Minibinder candidates against Kluyveromyces KLLA0F16731p

Target, KLLA0F16731p (possibly one domain of the protein): MTTSTADKMLKTLFVSLLDKNDRPLLVHAMDTESSQLEIKYNVLSNLALDYFGETTKGNMDAPPFYLFEMHEIVVYGEYLGQKGLKIVIGFNMREDDAIVPFFQKVKLYYLKSVINPFNDDWINQIRHKLDTLQLD

Starting binder: MSRLQRRVARLKRVLEESFKRLAEKSGNPRRNRRLYRIFQKLIERFARRNRRGSLKSRVELIAEILDVIDAFSN

Co-folded model of the target and the binder:
Amino acid sequence: MTTSTADKMLKTLFVSLLDKNDRPLLVHAMDTESSQLEIKYNVLSNLALDYFGETTKGNMDAPPFYLFEMHEIVVYGEYLGQKGLKIVIGFNMREDDAIVPFFQKVKLYYLKSVINPFNDDWINQIRHKLDTLQLD
Amino acid sequence: MSRLQRRVARLKRVLEESFKRLAEKSGNPRRNRRLYRIFQKLIERFARRNRRGSLKSRVELIAEILDVIDAFSN
């Protein structure tokens, strides 16, 4: 039995993809009624860029790293060094191991989308995949 | 332009784009304009106080912005 003391379940709140020039390619709120929360997640993604410098200073690929927590949103990051892509995912709680599969899925969605050089709509394809991403 | 100025400019642009999208979906344009003006003032005050733009000071700015967002979401 590994349940939290508060009966809380891990939720993904937002997923962000940022390019090597720190421009957001996608900032996606998982709650479909959350377009009014888009501002919050864009701001958190902007802050996450500041934390990447020390956390990803290692050699190659970094595992998802805890970056910070603010206002009950726990933010993790991962750098795909070969592409310069930064992946930022916000969760409702800190779960260093349980968040790994979500990063793996997001990486897969990205890699599948960019393999096709004629796919001009790849960001929207990733967005649609994220709309169907299930927690737990 | 310094790294701080670029990061502040990026944050401003992100906020502007987000409010434009929100205005298209939200039925409360007066609240949205007020919120945007509050953010503009917060960012301008931050830029004046924090020429070097330490991580700590940027965290404080973001926390203020989140507090305002939460207050207006109710």

All structures and shifts in binding described here are a computer model's predictions, not measurements.

1. Changing binder Leu66 to Trp is predicted to be harmless but no help, so the starting design remains the current lead. The larger ring keeps leucine's contacts with target Lys40, Leu44 and His71 and trades Met70 for Ile73, while binder Asp67 loses its hydrogen bond to His71. Gains and losses may cancel.

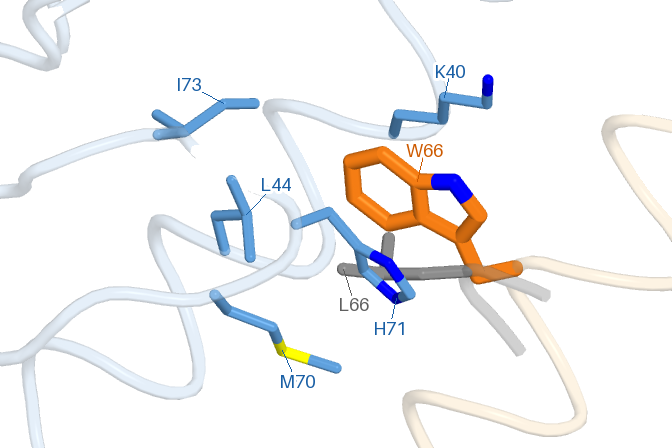
Leu66 to Trp beside target Lys40, Leu44, Met70, His71 and Ile73, with the old side chain gray, the new one orange and target residues blue. Here and below, any dashes link polar atoms that lie close in one sampled model; the text goes by what most predictions agree on, which may be fewer bonds.

2. Arg3 to Tyr with Ala63 to Lys ranks higher and becomes the current lead. Arg3 had no stable partner, whereas tyrosine lies against target Asp22 and hydrogen-bonds to it. Lysine's long carbon chain rests on target Met70, which alanine only grazed. Either change could account for the gain.

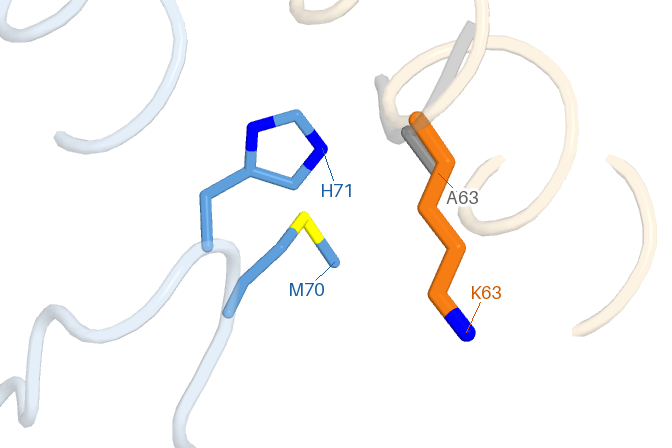
Ala63 to Lys near target Met70 and His71.

3. Leu11 to Arg is predicted to weaken binding greatly. Leucine sat against target Asn42 and Asn46; arginine hydrogen-bonds to Asn46 and forms a salt bridge with Asp50. However, binder Arg7 loses a hydrogen bond to Asn46, and binder Tyr3 leaves target Asp22. The new arginine probably competes for partners that Arg7 already serves.

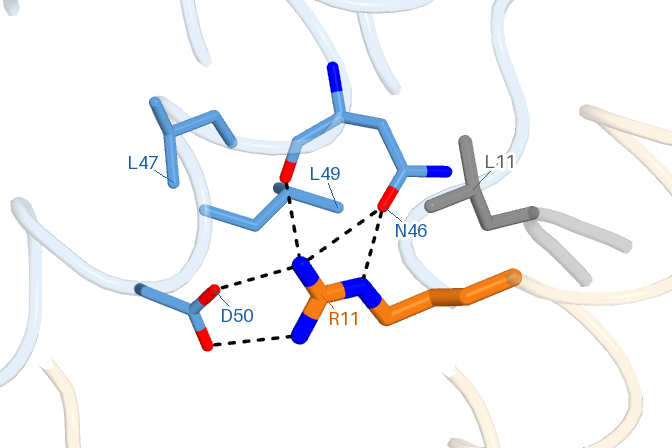
Leu11 to Arg near target Asn46, Leu47, Leu49 and Asp50, with the old binder overlaid on the new pose.

4. Leu15 to Ile with Phe46 to Gln underperforms in silico. Leucine covered target Ile39 and Val43, but isoleucine only brushes Val43. Glutamine gives up phenylalanine's faint contact with target Asn46, and binder Tyr3 loses target Asp22. Thinner nonpolar contact may contribute, though the two changes cannot be separated.

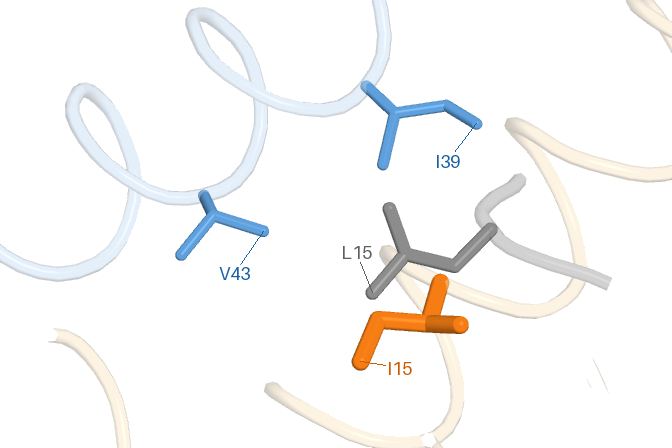
Leu15 to Ile beside target Ile39 and Val43.

5. With Leu11 to Tyr, Leu22 to Glu, Ile69 to Gln and Phe72 to Leu, the candidate is far less likely to bind, by the model. No reliable placement emerges, so new contacts cannot be read. The original residues touched target Gln36, Ile39, Lys40, Asn42 and Asn46, and disturbing so much packing at once may be the cause.

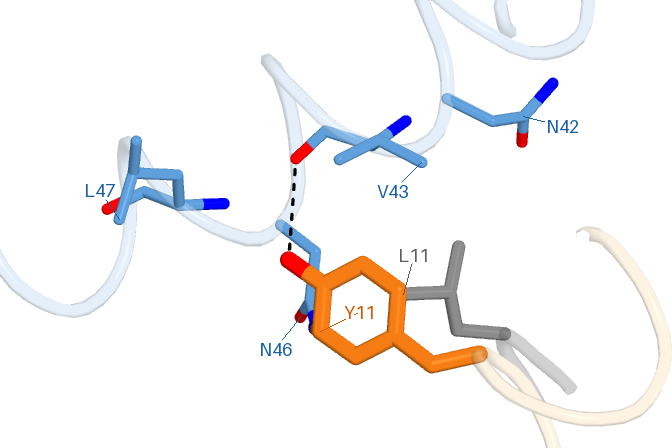
Leu11 to Tyr with target Asn42, Val43, Asn46 and Leu47.

6. Val14 to Leu, Leu15 to Val, Arg49 to Leu and Val59 to Ala together rank far higher, and all four pass into the current lead. The longer Leu14 reaches target Pro24, while Val15 keeps target Ile39 and exchanges Val43 for Asn42. Binder position 49 stays out of contact and position 59 stays marginal. Binder Leu55 also picks up target Glu54, and binder Ile69 and Asp70 gain backbone hydrogen bonds to target Gln36. The helices may seat better, but no single change can be credited.

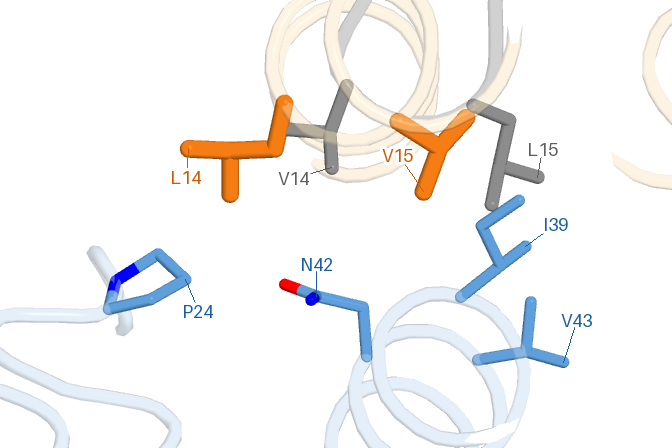
Leu15 to Val and Val14 to Leu among target Pro24, Ile39, Asn42 and Val43.

7. The combination of Tyr3 to Arg, Ser18 to Glu, Ser54 to Thr and Ile62 to Val ranks lower. Arg3 trades target Asp22 for the backbone of Lys20. Glu18 loses serine's hydrogen bond to target Glu38 and plausibly repels that acid, which also loses its salt bridge to binder Arg21. Val62 keeps isoleucine's partners, and position 54 makes no lasting contact either way.

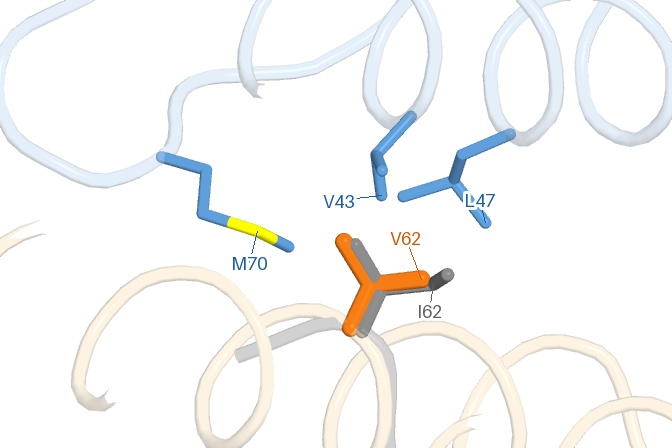
Ile62 to Val against target Val43, Leu47 and Met70.

8. Ser73 to Leu is predicted to be harmful. Leucine presses on target Gln36, which serine scarcely met, but binder Ile69 loses its backbone hydrogen bond there. Farther off, binder Leu14 leaves target Pro24 and binder Arg21 leaves target Glu38. Extra bulk at this end may nudge the whole binder.

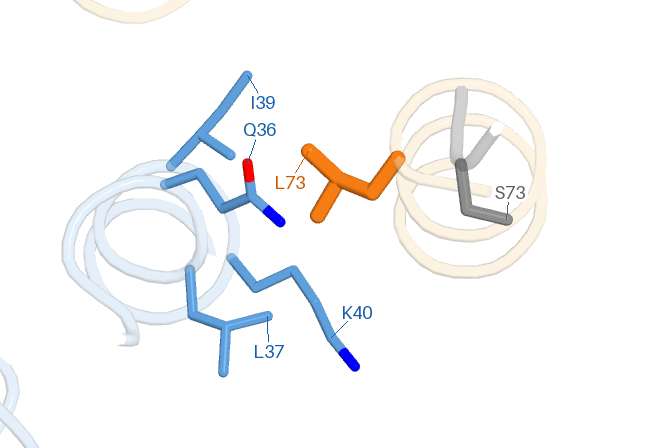
Ser73 to Leu near target Gln36, Leu37, Ile39 and Lys40.

9. Arg7 to Lys with Leu66 to Ser underperforms badly in silico, and the model cannot place the binder with confidence. Arg7 had bonded to target Asn46 and Asp50, while Leu66 lay among target Lys40, Val43, Leu44, Met70 and His71. Lysine has fewer hydrogen-bond donors and serine little nonpolar surface, so either could be responsible.

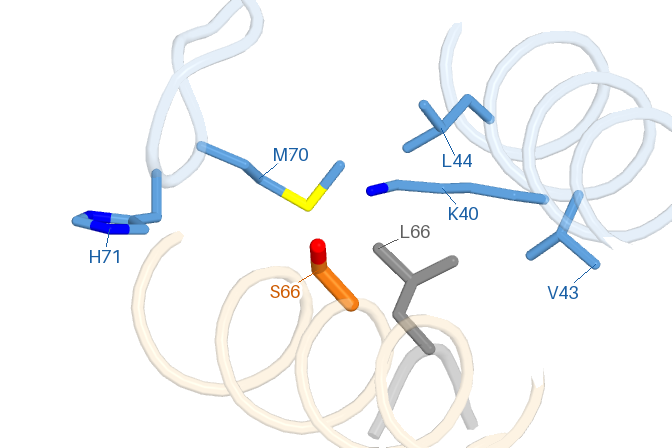
Leu66 to Ser with target Lys40, Val43, Leu44, Met70 and His71.

10. Arg58 to Ala ranks far lower. Arginine lay against target Asp50 and formed a salt bridge with it; alanine hardly reaches Asp50 or Leu47. Binder Arg7 also loses part of its hold on target Asn46. As this change comes alone, it is good evidence that the long, positive side chain matters here.

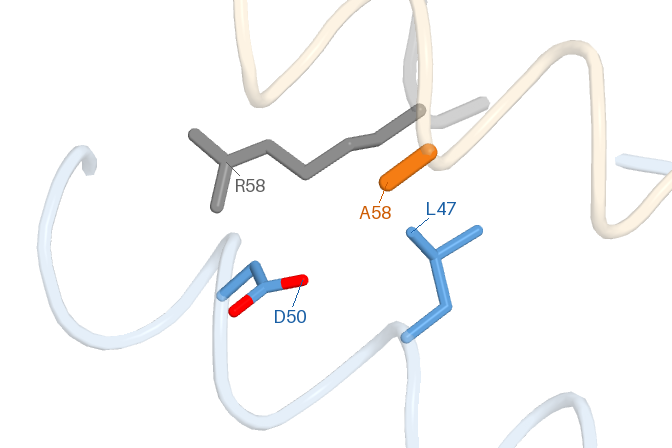
Arg58 to Ala beside target Leu47 and Asp50.

11. Arg7 to Ser, Arg10 to His, Ser18 to Asn and Leu22 to Asn are jointly predicted to weaken binding sharply. Ser7 still hydrogen-bonds to target Asn46 but loses Leu49 and the Asp50 salt bridge. His10 moves away from the like-charged target Arg23, Asn18 bonds to target Ser35 instead of Glu38, and Asn22 remains peripheral. Any relief from repulsion is apparently outweighed.

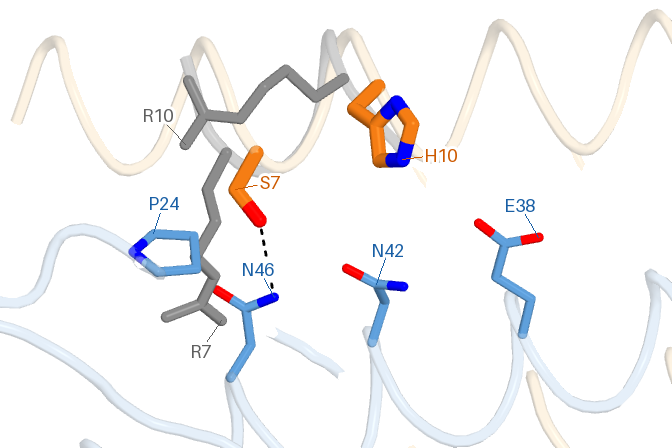
Arg7 to Ser and Arg10 to His near target Pro24, Glu38, Asn42 and Asn46, with the old binder overlaid on the new pose.

12. Phe19 to Tyr ranks about level with the current lead and is not kept. Phenylalanine touched target Ile39, whereas tyrosine finds no regular partner. Binder Arg6 replaces Arg10 beside target Arg23 and bonds to the backbone of target Asn21, perhaps offsetting the loss.

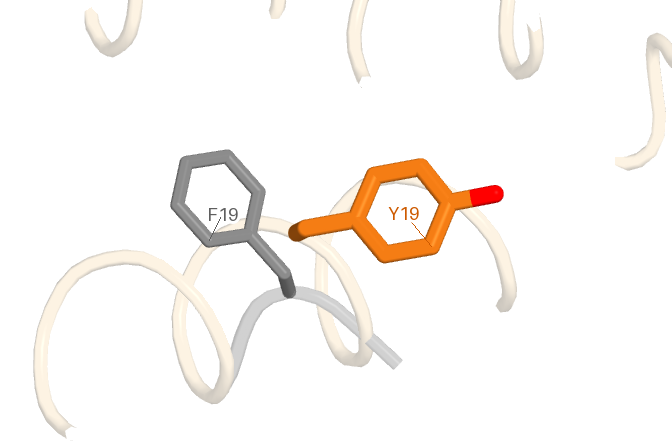
Phe19 to Tyr, with the old binder overlaid on the new pose and no target residue close enough to draw.

13. Leu11 to Gln, Lys25 to Asn, Leu55 to Phe and Phe72 to Asn make binding much less likely, by the model. Gln11 gives up leucine's packing on target Asn42, Val43 and Asn46, and Phe55 loses target Glu54. Positions 25 and 72 had little or no contact to lose. The binder shifts, and its Arg7 sheds hydrogen bonds to Asn46. This fits a preference for leucine at position 11 without isolating it.

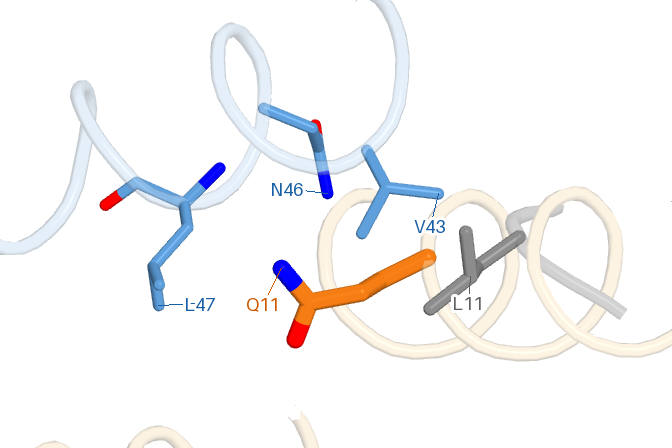
Leu11 to Gln near target Val43, Asn46 and Leu47, with the old binder overlaid on the new pose.

14. Binder Phe46 to Tyr outperforms the current lead in silico and takes its place. Phenylalanine only skimmed target Asn46 and Asp50, while tyrosine hydrogen-bonds to Asp50. The added hydroxyl is the likely source of the gain, since it supplies a donor to this acid with no contacts lost elsewhere.

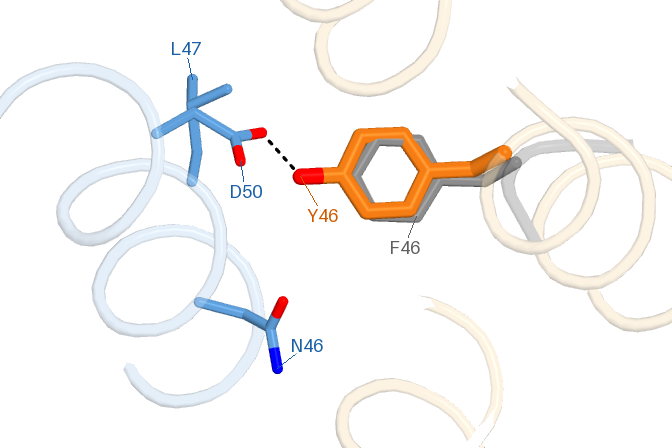
Phe46 to Tyr beside target Asn46, Leu47 and Asp50.

15. Arg7 to Phe, Lys63 to Phe, Leu66 to Ile and Ser73 to Tyr rank far lower as a set. Phe7 rests on target Asn42 and Asn46 but cannot reproduce arginine's side-chain hydrogen bonds or salt bridge. Phe63 keeps target Met70, Ile66 loses target His71, and Tyr73 spreads over target Ser35, Gln36 and Ile39. The added packing seemingly fails to repay the losses.

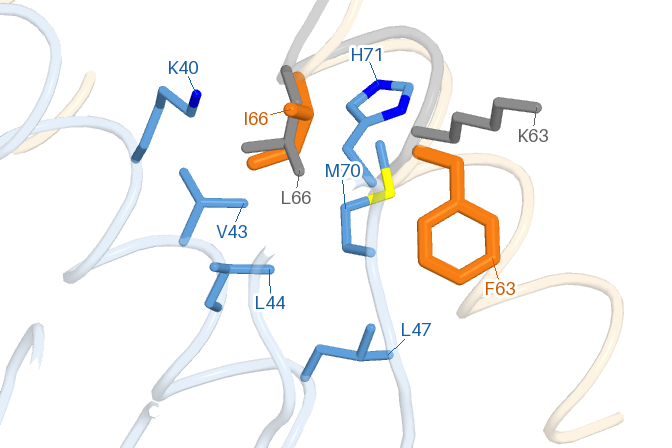
Leu66 to Ile and Lys63 to Phe among target Lys40, Val43, Leu44, Leu47, Met70 and His71.

16. Phe19 to Tyr, now alongside binder Tyr46, is predicted to be very harmful. Contact with target Ile39 again disappears, and binder Val15, Arg21 and Leu22 lose target Asn42, Ser35 and Gln36, respectively. The compensating Arg6 contacts of candidate 12 do not appear, but the contacts do not explain why the same change plays out differently.

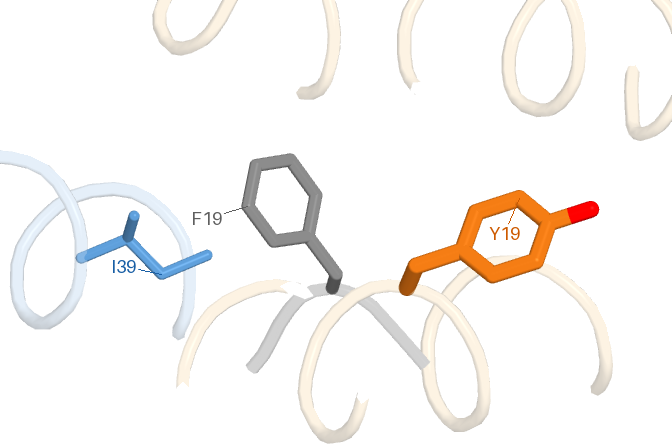
Phe19 to Tyr near target Ile39.

17. Ile62 to Thr is predicted to be harmless, with no gain, and the current lead stands. Threonine keeps target Leu47 and Met70 but lets go of Val43. Its branched shape may preserve enough of isoleucine's fit, consistent with the contacts valine retained in candidate 7.

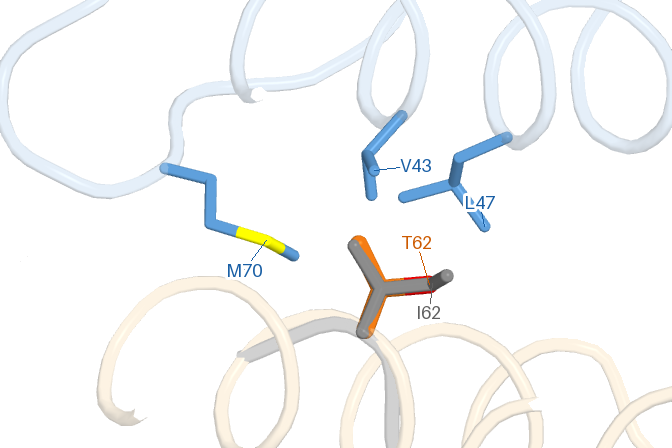
Ile62 to Thr against target Val43, Leu47 and Met70.

18. Arg7 to Phe, Leu22 to Met, Arg58 to Lys and Ile69 to Tyr underperform by a wide margin in silico. Phe7 merely leans on target Asn46, and Met22 loses target Ser35. Lys58 preserves the salt bridge to target Asp50, and Tyr69 keeps isoleucine's neighbors. Losing Arg7's polar bonds is the likeliest cause, though it is not tested alone.

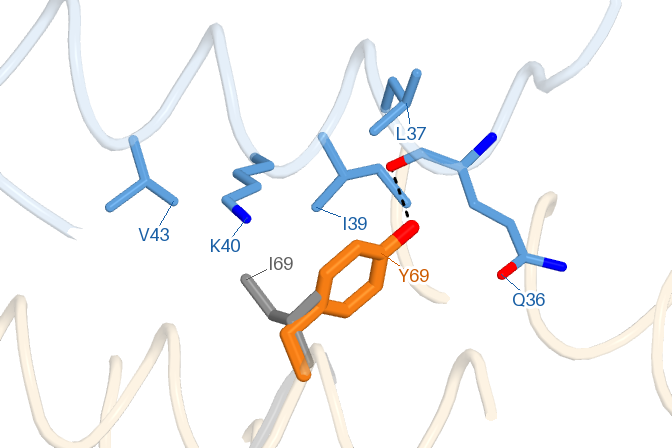
Ile69 to Tyr near target Gln36, Leu37, Ile39, Lys40 and Val43.

19. Binder Tyr46 to Met ranks lower. Methionine cannot donate the hydrogen bond to target Asp50 and makes no persistent contact. Binder Ser18 and Arg21 also lose hydrogen bonds to target Glu38 and Ser35. Like the comparison with phenylalanine, this points to the value of the hydroxyl.

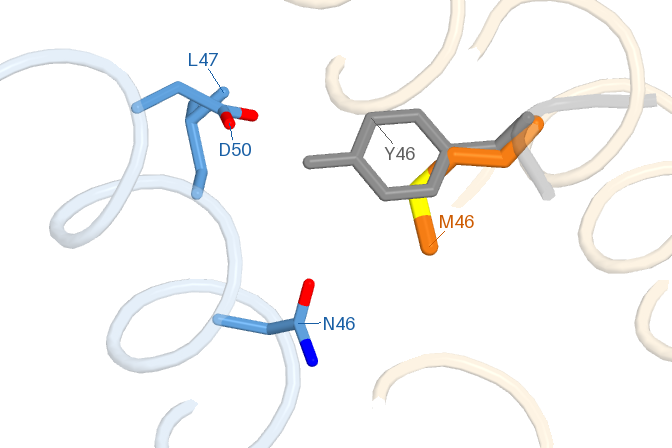
Tyr46 to Met beside target Asn46, Leu47 and Asp50.

The best design overall is candidate 14, which ranks far above the start and has a confidently predicted interface. It carries Tyr3, Leu14, Val15, Tyr46, Leu49, Ala59 and Lys63.

Final binder: MSYLQRRVARLKRLVEESFKRLAEKSGNPRRNRRLYRIFQKLIERYARLNRRGSLKSRAELIKEILDVIDAFSN

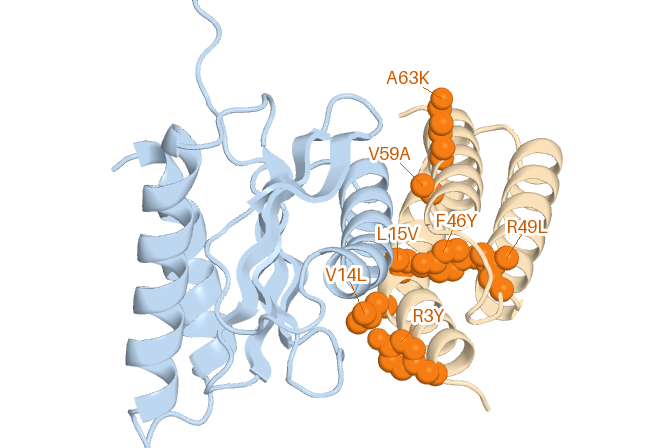
The final complex, with the target pale blue, the binder pale orange and side chains that differ from the start as orange spheres.

The predictions favor surrounding target Asp50 with positive charges and hydrogen-bond donors: binder Arg7, Arg58 and Tyr46. Single changes support the last two. Every candidate lacking Arg7, which also bonds to target Asn46, ranks far lower, though always with other changes present.

They also favor nonpolar cover over target Ile39, Val43, Leu44, Leu47 and Met70, supplied by binder Leu11, Val15, Phe19, Ile62, Leu66 and Ile69. Position 62 tolerates threonine, and position 66 tolerated tryptophan in the starting design. At the edges, binder Tyr3 meets target Asp22, Leu14 meets target Pro24, and Ser18 and Arg21 meet target Glu38, though their individual worth is untested.

The model argues against arginine at binder position 11, alanine at 58, removing the hydroxyl at 46 and bulk at 73. Tyrosine at 19 is neutral at best. Throughout, a new contact is a poor bargain when it displaces established ones.